# Reshaping an antibody against glucose-inhibited division protein B

The target is glucose-inhibited division protein B from Thioalkalivibrio: MQAERIRHAGPALAGALLGLVLMACGGETTAPVTLDQLSSSAAEFDGEMVEVTGRVQSFDDPRHYWIEDHPRNRVAISPDAAVADRVGEEVRLVGRFSYDPESGRSLEVNAEATAAANASH

The starting antibody Fv, with residues marked VH or VL and numbered sequentially along each chain: VH: QVQLVQSGAEVKKPGASVKVSCKAFGYTFTSYFIHWVRQAPGQGLEWVGWIRPHNGETNYAQKFQGRVTMTRDTSISTAYMELSRLRSDDTAVYYCARESPFIDNFDIWGQGTMVTVSS VL: DIQMTQSPSSVSASVGDRVTIACRASESIGEALNWYQQRPGKAPQLLIYAAKSLQSGVPSRFSGSGSGTDFTLTINSLQPEDFATYYCQQYRSDNLTFGGGTKLEIK

Computed backbone of the complex, before any changes:
């Protein structure tokens, strides 16, 4: 069931971003997604700004952080500072999602957008 | 080099149990899930379950629930699968395979362990 | 459980041929699909993951396509080493399932 599919933008089309940035306040809107959607449709969401909720987990060797809702629905989080003091907590994050075939799914957290999203809830 | 090495072939009678081992080399054992997949002679692949080595959490296919137990010993980087109350249709090659939970694929497989169940 | 149906169950082809193998899921799985190759007497090997992504070291004559319920593995310009059995596998659910396999035989 994927009724809330987010439109995928091509990585090379700065021209489309140019038109969106100049014309509409909702042109680069962030849409809520689930970790399950990011796992099952990773390539579709590659490069997109997303809002996602999950529980913060960590491992020390090497030190890294991720969010999950299931042991296999993981998205790595950067920078560490976005989540390092919230291990074990359920968090709502906003950031740019990436899927790399060698290293997997990741989210670069946008601190301002995350704060704004959490303030509206 | 990254590899998974499994224990040798087993011959069992109906009603017995078998325990297959899968030893990991060349990577951090606790960072990857271990899956077990079996293949009866001349048949396709059938998923049995997974284990999360760092904490021992498991998930089993419904067909095997109540008969399979997956464990690990992190001090020797080894995963185990035990199947109880064996019957002839459990005759198969049993594979272990690793999976990164950030990617969801089985990139490294063990060589397989033949388990034969016959009276 | 999500059922994965492969077709055909077997195919005979010659070196140099283009071969297409289909895999259908009983419900939408997005792009959560892997393809494996298994040579006789060997463990399976990953070819394609996330429906379309080639695993490192896999020749470019292999390609994957599809999303949702219908997926295709294509082998362009078949080589002697490609005669094997091919399996699709979904990971959309935590109860993983494989297709029944497609055996590719030399004509």
């Amino acid at each position: 069931m994927q009724a809330e599919r987010i439109r995928h933008a091509g990585p090379a089309l700065a021209g489309a971003l140019l038109g969106l940035v100049l014309m509409a306040c909702g042109g680069e809107t962030t849409a809520p997604v689930t970790l399950d959607q990011l796992s099952s449709s990773a390539a579709e969401f590659d490069g997109e700004m997303v809002e996602v909720t999950g529980r913060v987990q960590s491992f020390d060797d090497p030190r890294h952080y991720w969010i999950e809702d299931h042991p296999r629905n993981r998205v790595a989080i950067s920078p560490d500072a976005a989540v390092a003091d919230r291990v074990g907590e359920e968090v709502r994050l906003v950031g740019r999602f990436s899927y790399d075939p060698e290293s997997g799914r990741s989210l670069e957290v946008n601190a301002e957008a995350t704060a704004a999203a959490n303030a509206s809830h | 080099q990254v590899q998974l090495v499994q224990s040798g072939a087993e011959v069992k009678k109906p009603g017995a149990s078998v325990k297959v081992s899968c030893k990991a080399f060349g990577y951090t054992f606790t960072s990857y899930f271990i899956h077990w997949v079996r293949q009866a002679p001349g048949q396709g692949l059938e998923w049995v379950g997974w284990i999360r080595p760092h904490n021992g959490e498991t998930n089993y296919a419904q067909k095997f629930q109540g008969r399979v137990t997956m464990t690990r010993d992190t001090s020797i980087s080894t995963a185990y699968m035990e199947l109880s109350r064996l019957r002839s249709d459990d005759t198969a090659v049993y594979y272990c395979a690793r999976e990164s939970p950030f990617i969801d694929n089985f990139d490294i497989w063990g060589q397989g362990t033949m388990v034969t169940v016959s009276s | 459980d999500i059922q994965m149906t492969q077709s055909p169950s077997s195919v005979s082809a010659s070196v140099g041929d283009r071969v297409t193998i289909a895999c259908r899921a009983s419900e939408s799985i997005g792009e959560a699909l892997n393809w494996y190759q298994q040579r006789p007497g060997k463990a399976p090997q990953l070819l394609i993951y996330a429906a379309k992504s080639l695993q490192s070291g896999v020749p470019s004559r292999f390609s994957g396509s599809g999303s949702g319920t219908d997926f295709t593995l294509t082998i362009n310009s078949l080589q002697p080493e490609d005669f094997a059995t091919y399996y699709c596998q979904q990971y959309r659910s935590d109860n993983l399932t494989f297709g029944g396999g497609t055996k590719l035989e030399i004509k």

Every structure and every effect on binding here is a computed prediction, not a measurement.

## Round 1

VL Glu31 and VL Ala32, in CDR-L1, both form backbone hydrogen bonds with target Ser40, and the alanine also rests against it. With aspartate in place of VL Glu31 and valine in place of VL Ala32, how well does the antibody bind?

Prediction: Probably about as well as before, so the starting design remains the running best. Aspartate keeps its backbone bond, while valine keeps only the packing. Small gains elsewhere, such as VL Arg92 meeting target Ser40, may compensate.

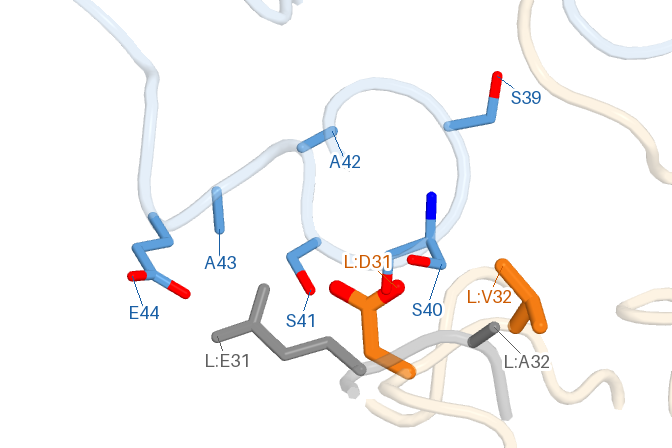
VL Asp31 and Val32 near target Ser39 to Glu44, with old side chains gray, new ones orange and target residues blue. In every panel, a dashed line is a polar contact in that particular model; the description keeps to bonds found in a majority of the models.

## Round 2

VH Phe102, in CDR-H3, nestles among target Trp66, Arg74, Val75, Ala76 and Gly104. VL Asp94, in CDR-L3, hydrogen-bonds to target His70. Does threonine in place of VH Phe102, with isoleucine in place of VL Asp94, impair binding?

Prediction: Yes, modelled binding is severely impaired, and both are dropped. No reliable pose emerges. Threonine may be too small to replace the ring, though either substitution could be responsible.

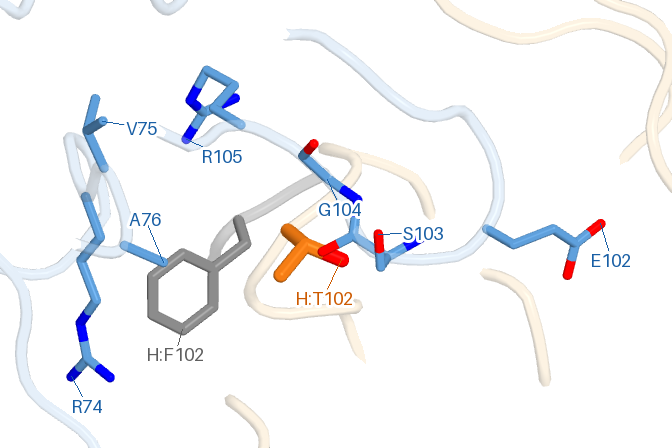
VH Thr102, laid onto the earlier pose, near target Arg74, Val75, Ala76 and Arg105.

## Round 3

In CDR-L1, VL Ser28 has no lasting target contact, and VL Ile29 only grazes target Ser40. Which binds more strongly, the running best or a variant with threonine in place of VL Ser28 and valine in place of VL Ile29?

Prediction: Neither; they look equivalent, and the running best stands. The new residues stay just as peripheral, which probably explains the tolerance.

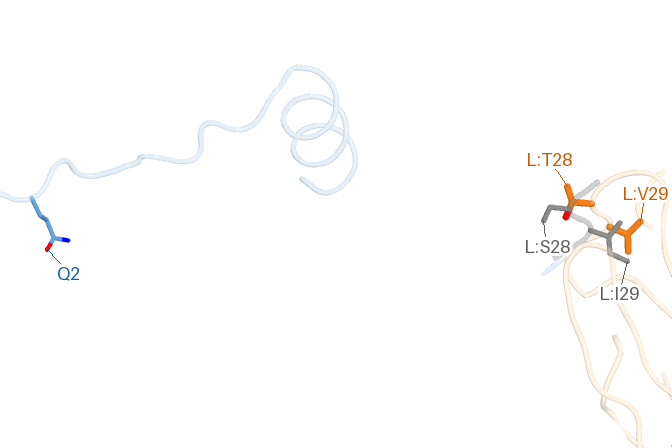
VL Thr28 and Val29, shown with target Gln2.

## Round 4

VH Glu99, in CDR-H3, forms a salt bridge with target Arg72, while VL Ser28 has no steady partner. What follows from threonine in place of VH Glu99 and arginine in place of VL Ser28?

Prediction: Greatly reduced binding is expected, so neither is kept. The complex cannot be placed with confidence. The likelier cause is removal of the charge facing target Arg72, although the added arginine is not tested alone.

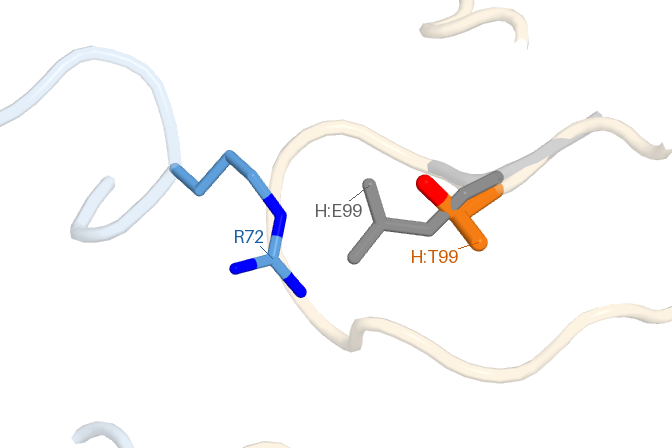
VH Thr99, laid onto the earlier pose, with target Arg72.

## Round 5

VH Phe33, in CDR-H1, lies against target Pro71, Arg72 and Arg74. VL Tyr91, in CDR-L3, brushes target Ser39 and Arg72. With tyrosine in place of VH Phe33 and tryptophan in place of VL Tyr91, how well does the antibody bind?

Prediction: Probably less well, and both are discarded. The pose is uncertain, but both side chains grow, so crowding around target Arg72 is plausible.

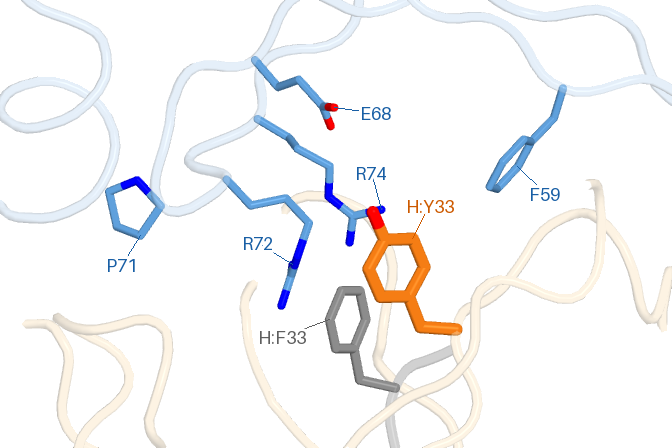
VH Tyr33 with target Phe59, Glu68, Pro71, Arg72 and Arg74.

## Round 6

VL Glu31 holds target Ser40 backbone to backbone. Does glycine in place of VL Glu31 impair binding?

Prediction: No; computed binding is left intact, and the running best is unchanged. Glycine makes the same hydrogen bond, suggesting that the glutamate side chain contributes little.

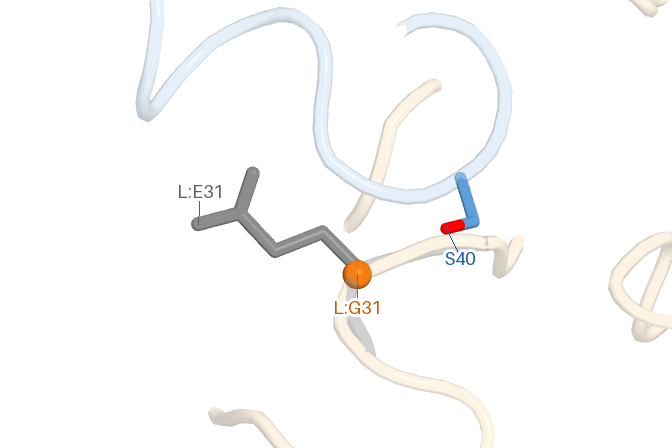
VL Gly31 and target Ser40, with the old binder laid onto the new pose.

## Round 7

VH Ile103, in CDR-H3, touches target Ser103 and Gly104. The framework residue VL Tyr49 leans on target Pro101 and hydrogen-bonds to its backbone. Which binds more strongly, the running best or a variant with leucine in place of VH Ile103 and methionine in place of VL Tyr49?

Prediction: The variant appears stronger and becomes the running best. Leucine keeps the old contacts and adds target Tyr99 and Pro101. Methionine retains the packing without the hydrogen bond, and VH Thr28 gains a bond to the backbone of target Asp61. Leucine branches farther from the backbone than isoleucine and may fit this patch better, but the credit belongs to the pair.

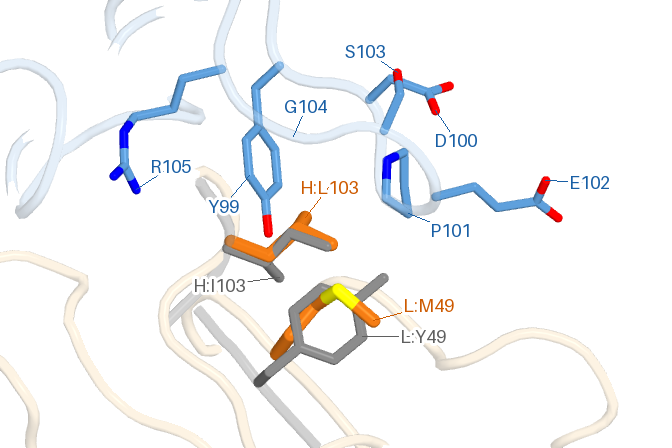
VH Leu103 and VL Met49 beside target Tyr99 to Arg105.

## Round 8

VH His54, in CDR-H2, contacts target Phe59, and VL Glu31 now bonds to the backbones of target Ser40 and Ala43. What follows from aspartate in place of both VH His54 and VL Glu31?

Prediction: Enhanced binding is expected, and both carry forward. VL Asp31 keeps those bonds, packs against target Ser41 and adds a bond to the backbone of target Ala42. VH Asp54 has no stable contact, while the VH Thr28 bond and a salt bridge from VH Arg52 to target Glu68 disappear. The shorter carboxylate may suit the target's backbone here, yet it brings no gain alongside valine in round 1, so the cause remains unsettled.

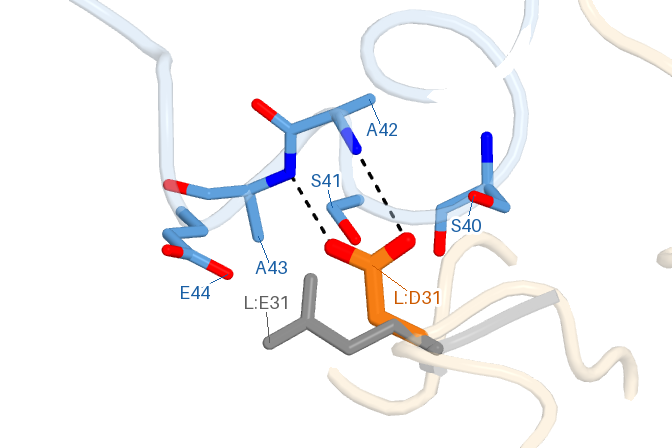
VL Asp31 beside target Ser40 to Glu44.

## Round 9

VH Asp104, in CDR-H3, forms salt bridges with target Arg72 and Arg105. Does asparagine in place of VH Asp104 impair binding?

Prediction: No, it greatly improves modelled binding, giving a new running best. Asparagine hydrogen-bonds to target Arg105 and the backbone of target Arg72, and VH Pro101 gains a backbone bond with target Arg74. An amide can donate hydrogen bonds as well as accept them, and costs less to bury than a carboxylate, which may let the loop seat more closely.

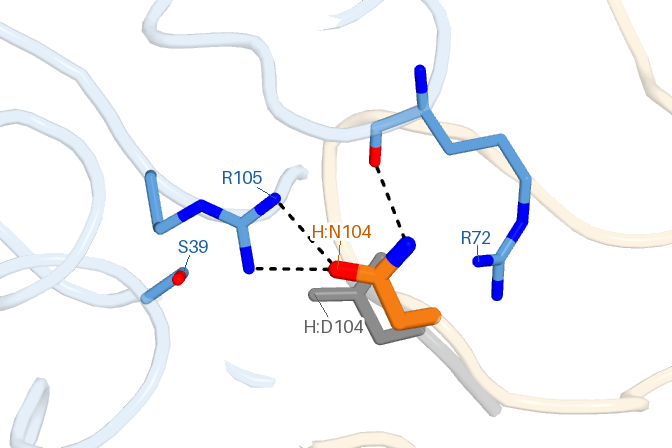
VH Asn104 with target Ser39, Arg72 and Arg105.

## Round 10

VL Asp31 touches target Ser41 and bonds to the backbones of target Ser40 and Ala42. With tyrosine in place of VL Asp31, how well does the antibody bind?

Prediction: Probably about as well as before, so aspartate stays. Tyrosine trades the bond to target Ala42 for packing and a hydrogen bond with target Glu44, apparently an even exchange. The backbone link to target Ser40 persists.

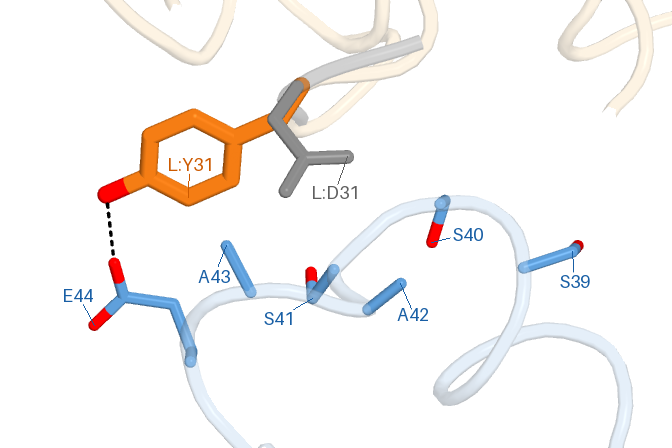
VL Tyr31 beside target Ser39 to Glu44.

## Round 11

VH Phe102 covers target Trp66 and Arg74 to Ala76, and pairs its backbone with target Arg105. VL Leu54, in CDR-L2, has no regular contact. Which binds more strongly, the running best or a variant with histidine in place of VH Phe102 and tyrosine in place of VL Leu54?

Prediction: The running best, by a wide computed margin, so it stays. Histidine touches only target Ala76, tyrosine remains unengaged, and VH Phe33 and VH Trp50 lose target Arg72. As in round 2, a smaller, more polar residue probably serves this patch poorly, though neither round isolates it.

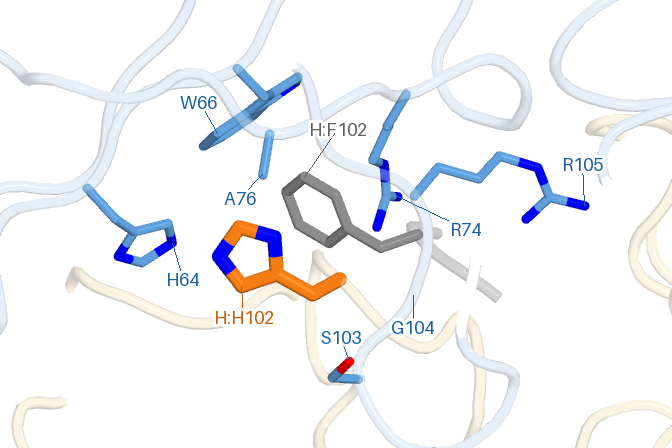
VH His102 near target Trp66, Arg74, Ala76 and Arg105.

## Round 12

In CDR-H3, VH Glu99 pairs with target Arg72, while VH Pro101 packs against target Arg72 and Arg74 and bonds through its backbone to target Arg74 and Arg105. What follows from tyrosine in place of VH Glu99 and leucine in place of VH Pro101?

Prediction: Sharply reduced binding is expected, and both are rejected. Tyrosine finds no partner, and leucine touches target Trp66 and Arg74 without the backbone bonds. The missing salt bridge echoes round 4, and losing proline's rigidity may also unsettle the loop.

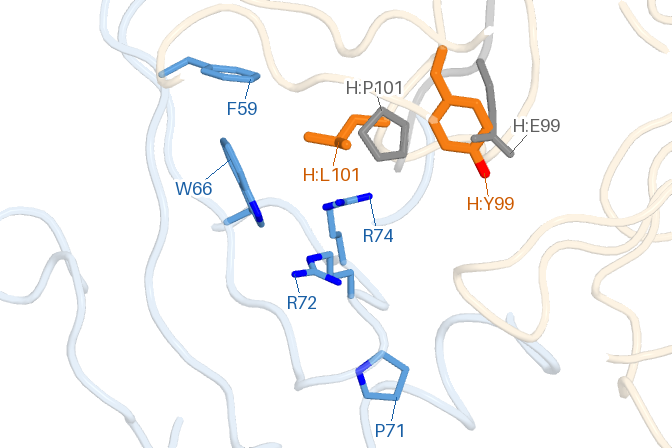
VH Tyr99 and Leu101 with target Trp66, Pro71, Arg72 and Arg74.

## Round 13

VH Asn104 hydrogen-bonds to target Arg72 and Arg105, and VL Asp31 lies along target Ser40 to Ala42. Does aspartate in place of VH Asn104, with leucine in place of VL Asp31, impair binding?

Prediction: Yes, modelled binding is impaired, and neither is adopted. Aspartate forms salt bridges with target Arg7, Arg72 and Arg105, but the backbone bond from VH Pro101 to target Arg74 vanishes. Leucine keeps the bond to target Ser40 at an otherwise tolerant position, so reversing round 9 is the likelier cause.

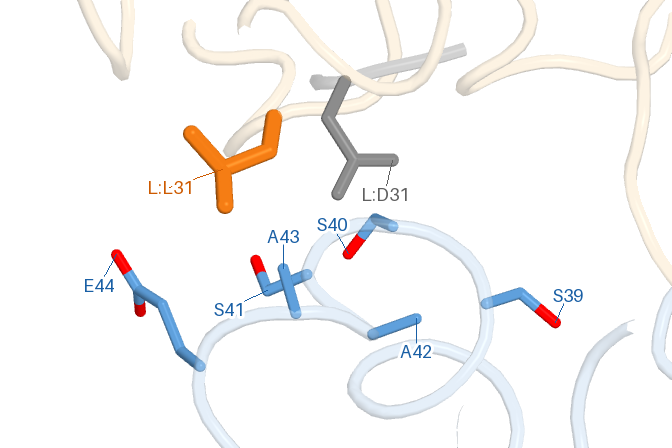
VL Leu31 beside target Ser39 to Glu44.

## Round 14

In CDR-L3, VL Asp94 touches target His70 and now forms a salt bridge with target Arg72, which VL Leu96 just reaches. Which binds more strongly, the running best or a variant with leucine in place of VL Asp94 and glutamine in place of VL Leu96?

Prediction: The running best appears stronger and is retained. Leucine meets target Pro71 instead, glutamine has no steady contact, and VH Trp50 loses target Arg72. New salt bridges from CDR-H2 apparently cannot offset the looser hold on that arginine.

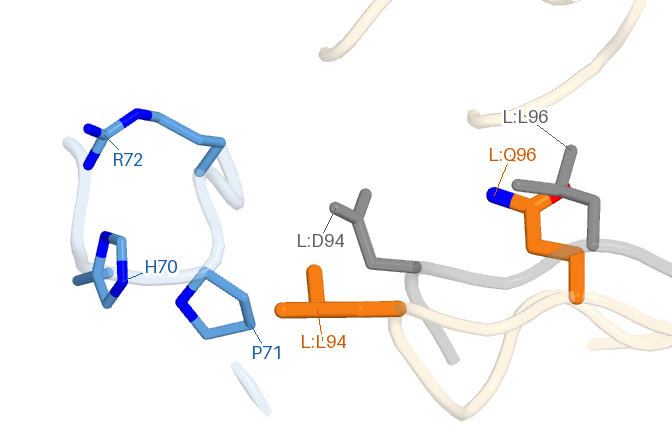
VL Leu94 and Gln96 with target His70, Pro71 and Arg72.

## What this target wants

The overall best is the round 9 design, predicted to bind far better than the start. It carries VH Asp54, Leu103 and Asn104, with VL Asp31 and Met49.

Its sequence: VH: QVQLVQSGAEVKKPGASVKVSCKAFGYTFTSYFIHWVRQAPGQGLEWVGWIRPDNGETNYAQKFQGRVTMTRDTSISTAYMELSRLRSDDTAVYYCARESPFLNNFDIWGQGTMVTVSS VL: DIQMTQSPSSVSASVGDRVTIACRASESIGDALNWYQQRPGKAPQLLIMAAKSLQSGVPSRFSGSGSGTDFTLTINSLQPEDFATYYCQQYRSDNLTFGGGTKLEIK

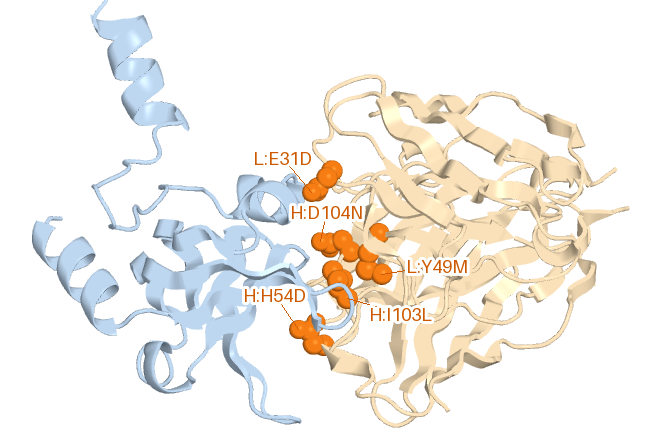
The final complex, with the target pale blue, the binder pale orange and changed side chains as orange spheres.

The predictions favor an interface centered on CDR-H3 and target Arg72. Acidic VH Glu99 and VL Asp94 pair with that arginine, while the rings of VH Phe33, His35 and Trp50 surround it. Along the target's strands, they favor rigid VH Pro101, a large nonpolar ring at VH 102 and a neutral amide at VH 104, the only gain traced to a single substitution. Around target Tyr99 and Pro101, they favor nonpolar VH Leu103 and VL Met49, taken together.

VL 31 accepts varied side chains, probably because its backbone holds target Ser40. Judging from paired substitutions, the predictions discourage small or polar residues at VH 102, extra bulk around target Arg72, and removing the acids at VH 99 or VL 94. They also discourage choosing an acid merely because arginines are near: at VH 104, neutral hydrogen bonding is predicted to serve better than salt bridges.